# Side-chain replacements in a minibinder against bacterial thioredoxin

The target is bacterial thioredoxin.

Target sequence: MVKDINAEEYEQIKDSKNTVVIDFHATWCGPCKILSPILEELQGEMNDVEFVKLDVDQFPEISGANQVMGVPTVVILKDGEIKERFVGVQPKEVIKEKILAIS

Starting binder sequence: SPNLSPEGRKRLRQQRFVEFIAEQFGPEGRAVAEQMIARYGEVRSLADVSEEELADLRSIRETFGLYPSSELTPEESQKALASFFRSFRYFLDN

Backbone model:
């Protein structure tokens, strides 16, 4: 399962040299529940990529710092830089291609 | 022209918001983002807006969001709008 992280864990991962995929979500968000299993599949296929999720209601400052305006929003980081941001559910293969292009 | 005055910094943050929305949603998104700033840029709390303004903000959120509010319960819709507005305030204040 993709780990739901807290602020301390975010601080540790946001500047990672690895590719990091952050799923910004909320418990009330229907489309988030569609996206979650897609990202779990990708996590199982991509061992060199760090997958995490973060609740926007619990951590609004982190969500704001990442310019999250809606949920779900996926942010892809590499070397501490945002390389991709998208809102909503995307097909698994589209997400995988975005991650591979960044990695 | 932008400067370092408080007013200049505020204008720069508003411009960043408009450009961010335009990048994600194109010229139609830009126009809506400018409208949102004009109407709600000084609004600090959703408690201060009318029911008509709440409906307008929901429509704006739906323009920027991918999920139609018809798929949300009333409670979920209220939380979604609160979350959207909080993000808007954060963007304009930082």
């Amino acid at each position: 399962m993709v780990k739901d992280i807290n602020a301390e864990e975010y601080e540790q991962i946001k500047d990672s040299k690895n590719t990091v995929v952050i799923d910004f979500h909320a418990t009330w968000c229907g489309p988030c529940k569609i996206l979650s299993p897609i990202l779990e599949e990708l996590q199982g296929e991509m061992n060199d990529v760090e997958f995490v999720k973060l609740d926007v209601d619990q951590f609004p400052e982190i969500s704001g710092a990442n310019q999250v305006m809606g949920v779900p929003t996926v942010v892809i980081l590499k070397d501490g830089e945002i390389k991709e941001r998208f809102v909503g559910v995307q097909p698994k293969e589209v997400i995988k291609e975005k991650i591979l292009a960044i990695s | 022209s932008p400067n370092l005055s408080p007013e200049g910094r505020k204008r720069l943050r508003q411009q960043r918001f408009v450009e961010f929305i335009a990048e994600q949603f194109g010229p139609e998104g830009r126009a809506v983002a400018e409208q949102m700033i004009a109407r709600y840029g000084e609004v600090r709390s959703l408690a201060d807006v009318s029911e008509e303004e709440l409906a307008d903000l929901r429509s704006i959120r739906e323009t920027f969001g991918l999920y139609p509010s018809s798929e949300l319960t009333p409670e979920e819709s209220q939380k979604a709008l609160a979350s959207f507005f909080r993000s808007f305030r954060y963007f304009l204040d930082n």

All structures and outcomes here are a computer model's assessment of the interface, not laboratory measurements.

## Threonine in place of Ser83

With threonine in place of the binder's Ser83, predicted affinity is higher. Serine, in helix 4, only grazes the target's Trp28, Val56 and Asp57. Threonine keeps those light contacts and also reaches target Met69, which binder Phe20 no longer touches. The added methyl group may fill a little spare room. This design becomes the parent, on which later designs are built and against which they are compared.

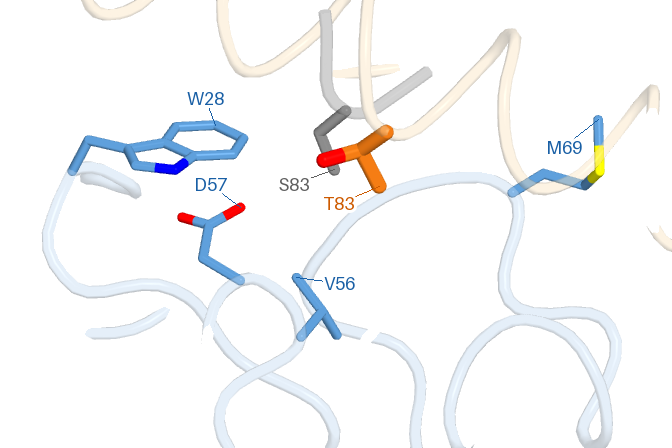
Threonine (orange) in place of Ser83 (gray), with target Trp28, Val56, Asp57 and Met69 (blue). Throughout, dashed lines are the polar contacts of just the one model drawn; the description keeps to bonds found in a majority of the models.

## Leucine in place of Phe20, tryptophan in place of Gln24

Leucine in place of Phe20 and tryptophan in place of Gln24, both in helix 1, are predicted to diminish binding. Phenylalanine rests against the target's Gln67 and Arg85, which leucine scarcely reaches. Tryptophan keeps glutamine's contact with Arg85 and adds target Met69 and Val87, while binder Tyr67 gains a hydrogen bond to the target backbone at Val71. Losing the ring at position 20 may outweigh these gains, but the two effects cannot be separated.

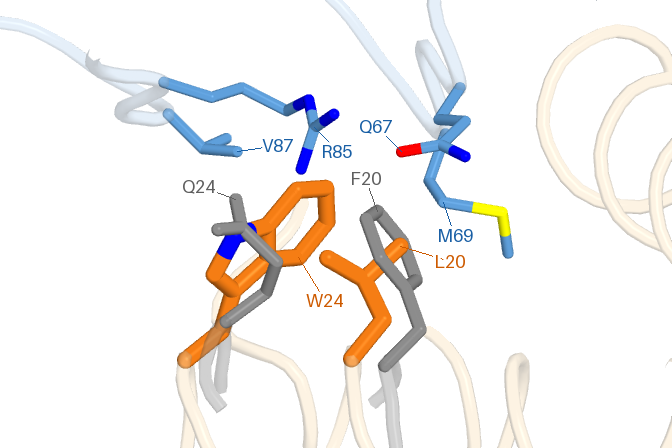
Leucine in place of Phe20 and tryptophan in place of Gln24, with target Gln67, Met69, Arg85 and Val87.

## Tyrosine in place of Phe20

Predicted affinity falls with tyrosine in place of Phe20. The ring still lies against the target's Gln67 and Arg85, and new hydrogen bonds join it to the Gln67 backbone and binder Thr83 to target Asp57. These contacts do not explain the decline. Possibly the hydroxyl pays more to shed water than its bond returns.

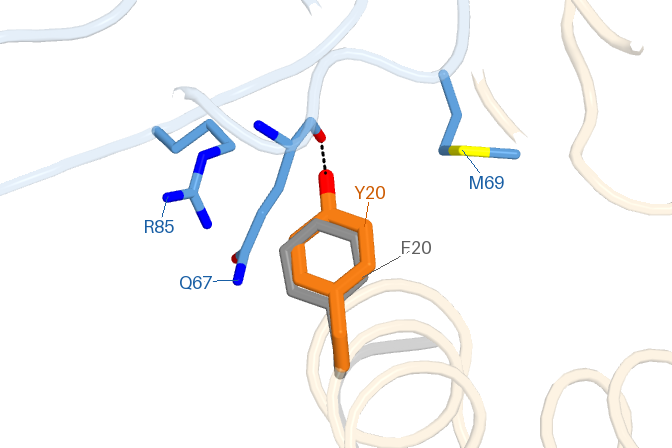
Tyrosine in place of Phe20, with target Gln67, Met69 and Arg85.

## Glycine in place of Ser87, methionine in place of Phe91

With glycine in place of Ser87 and methionine in place of Phe91, both in helix 4, predicted affinity rises sharply. Serine hydrogen-bonds to the backbone of target Val68 and leans on Met69, whereas glycine only brushes them. Methionine preserves phenylalanine's contact with target Gln67, and binder Tyr90 loses target Glu61. Removing one side chain and making another flexible may let the helix settle closer, although neither replacement can be credited alone. Both are carried forward.

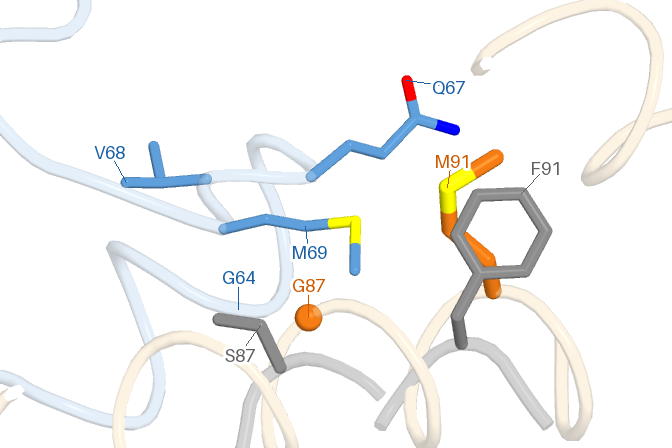
Glycine in place of Ser87 and methionine in place of Phe91, with target Gly64, Gln67, Val68 and Met69.

## Methionine in place of Phe25, alanine in place of Lys79

The predicted effect of methionine in place of Phe25 and alanine in place of Lys79 is negative. In helix 1, phenylalanine touches target Val87, but methionine finds no lasting partner. In helix 4, alanine still meets target Trp28, as lysine does. The lost hydrophobic contact is a plausible cause, though shortening the lysine may also matter. The parent stands.

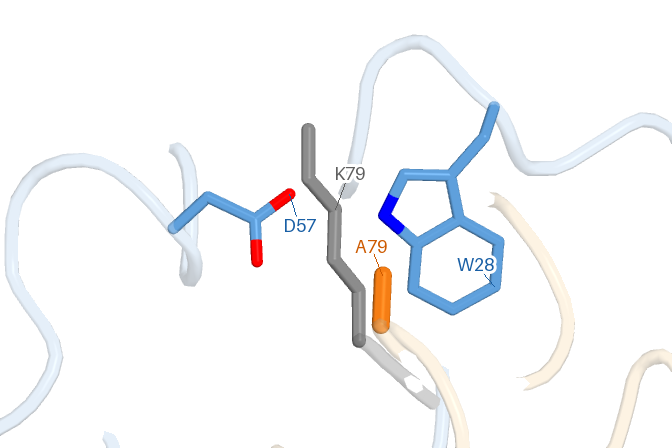
Alanine in place of Lys79, with target Trp28 and Asp57.

## Arginine in place of Tyr90

Arginine in place of Tyr90, in helix 4, leaves predicted affinity about the same. Tyrosine covers Gly64 and Ala65 on a target helix. Arginine keeps Gly64 and trades Ala65 for a salt bridge with target Glu61, which may compensate for the ring. Elsewhere, binder Tyr67 gains target Gly30, and binder Phe20 loses target Gln67. Tyr90 is retained.

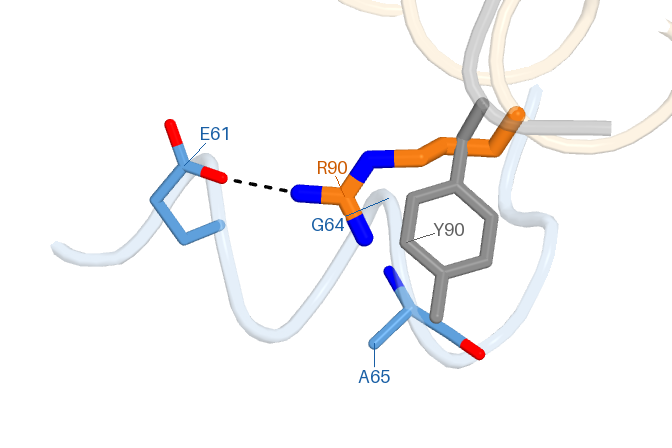
Arginine in place of Tyr90, with target Glu61, Gly64 and Ala65.

## Leucine in place of Met91

The predicted effect of leucine in place of Met91 is neutral. Both side chains sit against target Gln67, suggesting that either medium-sized hydrophobic residue serves here. The parent keeps methionine.

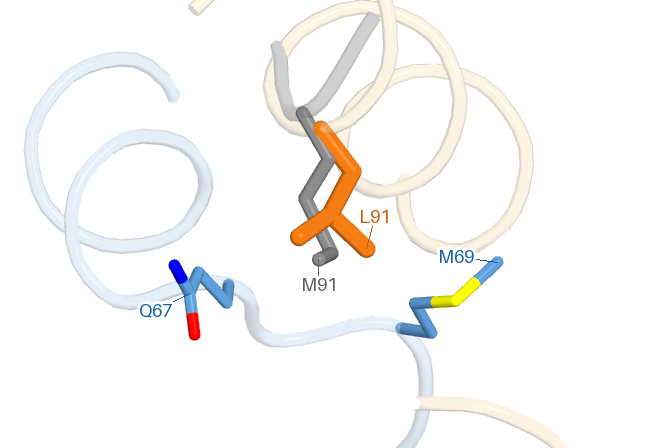
Leucine in place of Met91, with target Gln67 and Met69.

## Valine in place of Gly87

With valine in place of Gly87, predicted affinity is much lower. Glycine lightly touches the target's Val68 and Met69, but the valine design cannot be placed reliably, so its contacts are unknown. A branched side chain probably obstructs the close approach of helix 4 to this target loop.

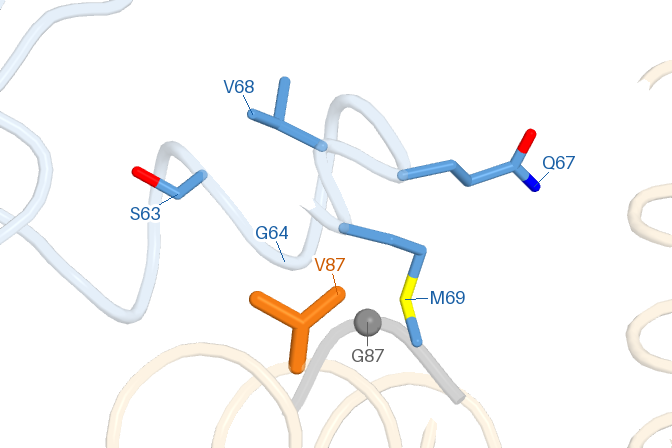
Valine in place of Gly87, with target Ser63, Gly64, Gln67, Val68 and Met69.

## Arginine in place of Tyr67

Predicted affinity holds steady with arginine in place of Tyr67, in a binder loop. Tyrosine contacts the target's Trp28, Cys29 and Pro31, and arginine keeps only Pro31, while binder Met91 gains target Met69. The ring's broader contact apparently offers little net advantage. The parent is unchanged.

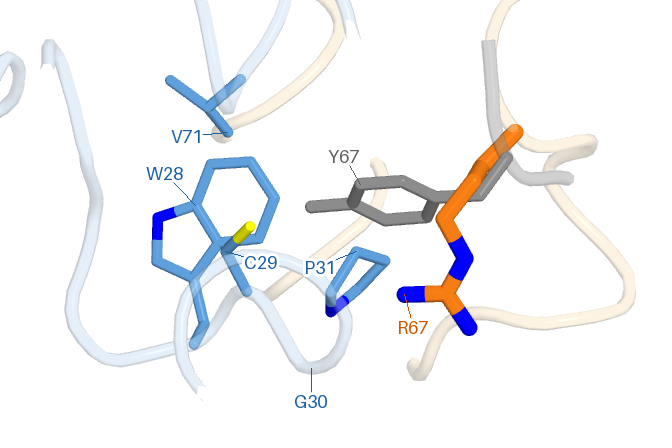
Arginine in place of Tyr67, with target Trp28, Cys29, Gly30, Pro31 and Val71.

## Tryptophan in place of Lys79, isoleucine in place of Gly87

Tryptophan in place of Lys79 and isoleucine in place of Gly87 are predicted to diminish binding greatly. Tryptophan gives up lysine's contact with target Trp28 and merely skims Asp57. Where glycine grazes the target's Val68 and Met69, isoleucine presses on Pro60, Ser63 and Met69. Binder Thr83 and Tyr90 gain contacts, but binder Phe25 loses target Val87. Bulk at position 87 may force a poorer fit, consistent with the valine design, though tryptophan could share the blame.

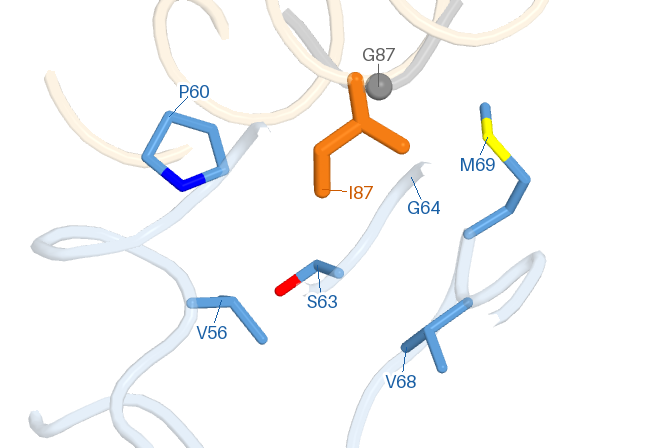
Isoleucine in place of Gly87, with the parent laid onto the new pose, beside target Pro60, Ser63, Val68 and Met69.

## Isoleucine in place of Tyr67

Isoleucine in place of Tyr67 is predicted to boost binding. It meets the same target residues as tyrosine, Trp28, Cys29 and Pro31, while binder Thr83 and Met91 now settle against target Met69. A compact hydrophobic side chain may suit this largely nonpolar patch better than the longer, polar-tipped tyrosine or arginine. This design becomes the parent.

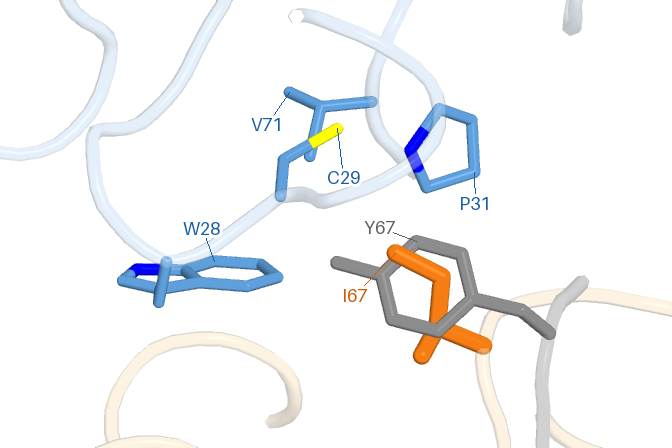
Isoleucine in place of Tyr67, with target Trp28, Cys29, Pro31 and Val71.

## Valine in place of Ile21, asparagine in place of Gly29

The predicted effect of valine in place of Ile21 and asparagine in place of Gly29 is positive. In helix 1, isoleucine touches target Met69, while the shorter valine makes no stable target contact. Position 29, in helix 2, has none before or after. Met69 gains binder Phe25 as a partner and loses binder Thr83. Repacking around Met69 may help, but the contacts give no clear explanation. Both replacements enter the parent.

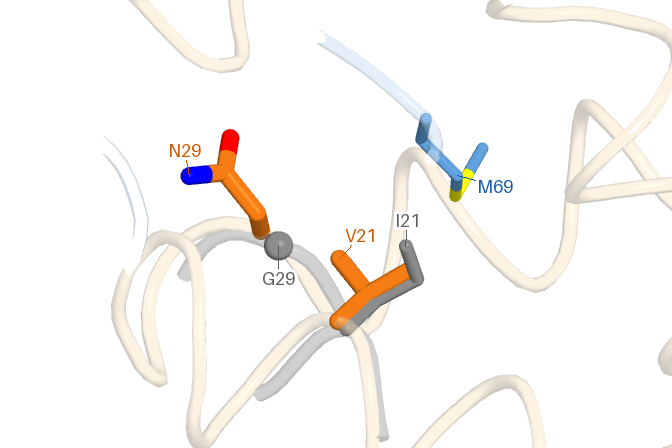
Valine in place of Ile21 and asparagine in place of Gly29, with target Met69.

## Glutamate in place of Gln24, serine in place of Met91

With glutamate in place of Gln24 and serine in place of Met91, predicted affinity is essentially unchanged. Glutamate keeps glutamine's contact with target Arg85, adds a salt bridge to it and reaches target Val87. Serine exchanges methionine's packing against the target's Gln67 and Met69 for a hydrogen bond to Gln67. The effects may cancel, or both may be small. Neither replacement is kept.

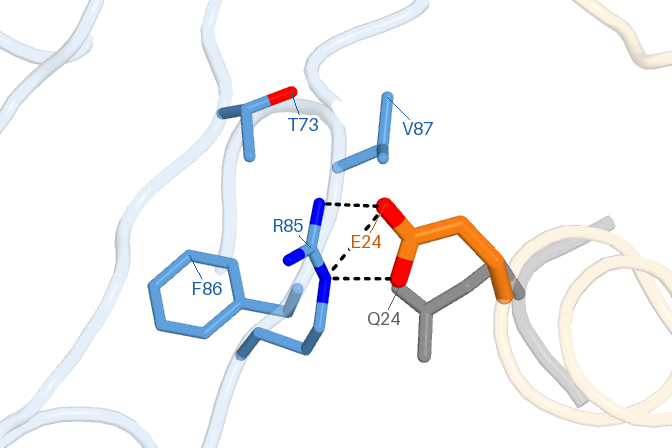
Glutamate in place of Gln24, with target Thr73, Arg85, Phe86 and Val87.

## Leucine in place of Tyr90

Predicted affinity is lower with leucine in place of Tyr90. Leucine holds target Gly64 but misses Ala65. Elsewhere, binder Lys79 loses target Trp28, although binder Gln24 gains a hydrogen bond to the backbone of target Arg85 and Thr83 of the binder regains target Met69. A flat ring probably covers the small glycine and alanine better, and leucine, unlike arginine, offers no salt bridge in return.

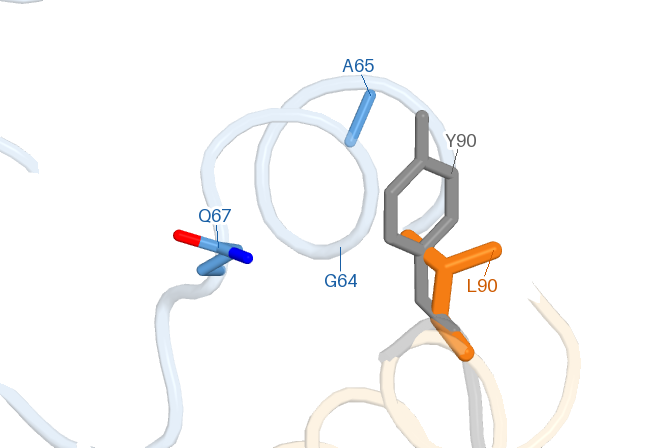
Leucine in place of Tyr90, with target Gly64, Ala65 and Gln67.

## Tryptophan in place of Phe84, isoleucine in place of Tyr90

With tryptophan in place of Phe84 and isoleucine in place of Tyr90, both in helix 4, predicted affinity falls. Either ring at position 84 contacts target Met69. Isoleucine keeps target Gly64 but loses Ala65, and binder Arg86 parts from Gly64. The resemblance to the leucine design points to position 90, without clearing tryptophan.

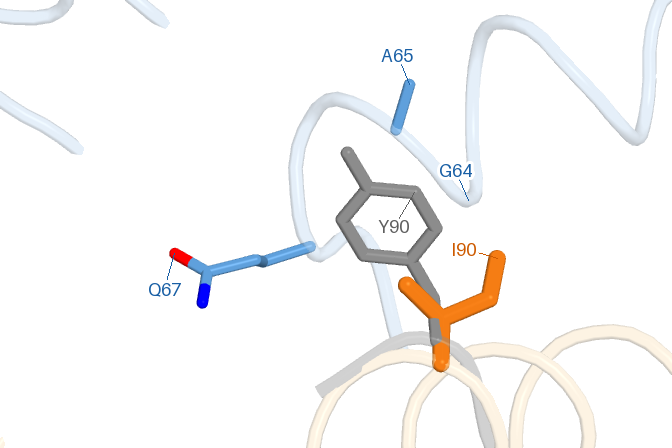
Isoleucine in place of Tyr90, with target Gly64, Ala65 and Gln67.

## Isoleucine in place of Phe17, asparagine in place of Phe88

Isoleucine in place of Phe17 and asparagine in place of Phe88 have a strongly negative predicted effect. In the parent, Phe17 of helix 1 rests on target Met69, and Phe88 of helix 4 just reaches it. The new design has no dependable modelled position on the target. Removing both rings may disrupt the hydrophobic surroundings of Met69 or the packing between the binder's helices.

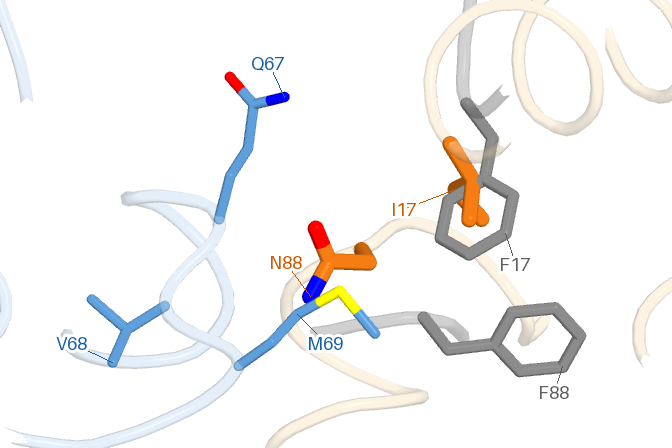
Isoleucine in place of Phe17 and asparagine in place of Phe88, laid onto the parent's pose, with target Gln67, Val68 and Met69.

## Tyrosine in place of Phe84

Tyrosine in place of Phe84 makes little difference to predicted affinity. Both rings lie against target Met69, although binder Phe25 loses its contact there. The added hydroxyl appears tolerable here, unlike at position 20. The parent keeps phenylalanine.

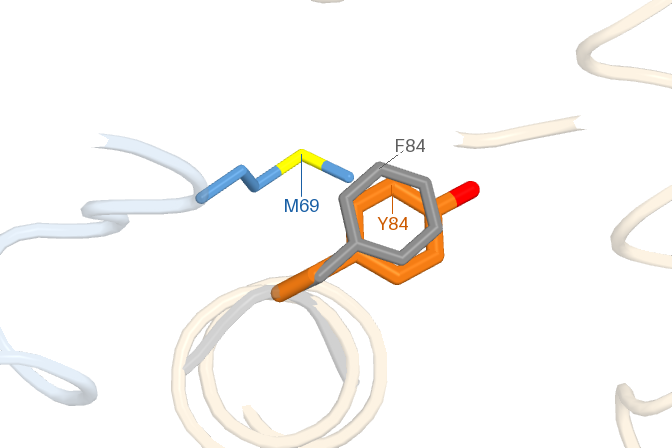
Tyrosine in place of Phe84, with target Met69.

## Glutamine in place of Phe20, phenylalanine in place of Lys79

Glutamine in place of Phe20 and phenylalanine in place of Lys79 are predicted to diminish binding. The parent's Phe20 spans the target's Gln67, Met69 and Arg85, whereas glutamine offers only a hydrogen bond to Arg85. Position 79 touches target Trp28 and Asp57 either way. Lost packing at position 20 is a likely cause, though removing a positive charge beside Asp57 could contribute.

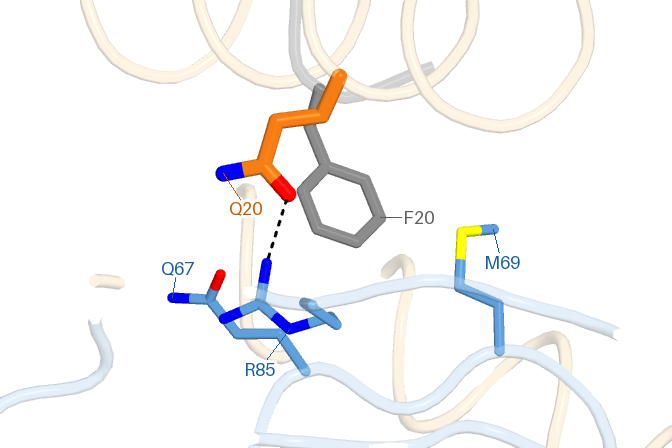
Glutamine in place of Phe20, with target Gln67, Met69 and Arg85.

## Glutamate in place of Gln15, proline in place of Glu51

Predicted affinity stays about level with glutamate in place of Gln15, in helix 1, and proline in place of Glu51, in helix 3. Neither position engages the target consistently before or after, which probably explains the neutral outcome. The parent is retained.

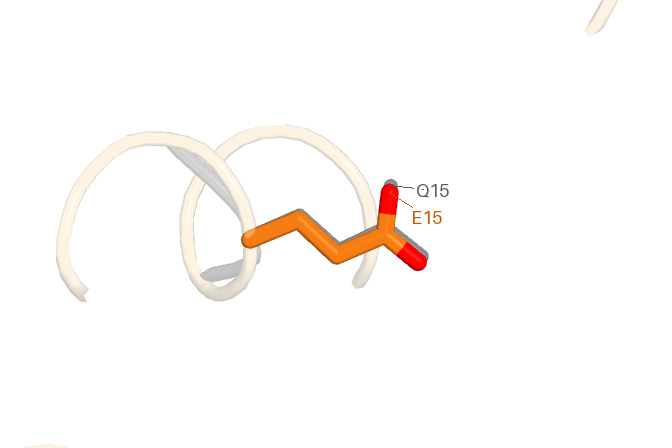
Glutamate in place of Gln15, with no target residue near enough to be drawn.

## The resulting design and the target's preferences

The best design carries Val21, Asn29, Ile67, Thr83, Gly87 and Met91. Its predicted affinity is much higher than that of the starting binder, and its interface is modelled with confidence.

Final sequence: SPNLSPEGRKRLRQQRFVEFVAEQFGPENRAVAEQMIARYGEVRSLADVSEEELADLRSIRETFGLIPSSELTPEESQKALATFFRGFRYMLDN

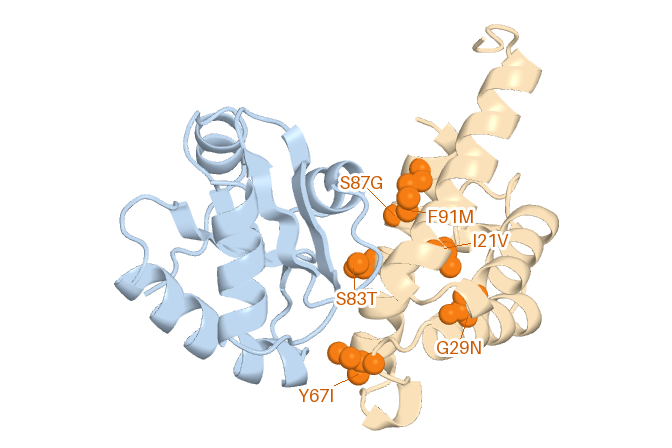
The final complex, with the target pale blue, the binder pale orange and side chains that differ from the start as orange spheres.

The predictions favor a hydrophobic cluster around target Met69, supplied by the binder's Phe17, Phe20, Phe25, Phe84 and Met91. Phenylalanine is preferred at position 20, where it also meets target Gln67 and Arg85, while position 84 accepts tyrosine and 91 accepts leucine. Along helix 4, they favor threonine at 83, glycine at 87 and, at 90, either tyrosine over target Gly64 and Ala65 or arginine paired with target Glu61. Isoleucine at 67 suits the target's Cys29 and Pro31, while binder Leu72, Glu76, Lys79 and Ala80 surround target Trp28.

The predictions argue against branched aliphatic side chains at 87 or 90, a hydroxyl on the ring at 20, and removing Phe17 and Phe88 together. On this surface, close nonpolar fit appears to count for more than added hydrogen bonds or salt bridges.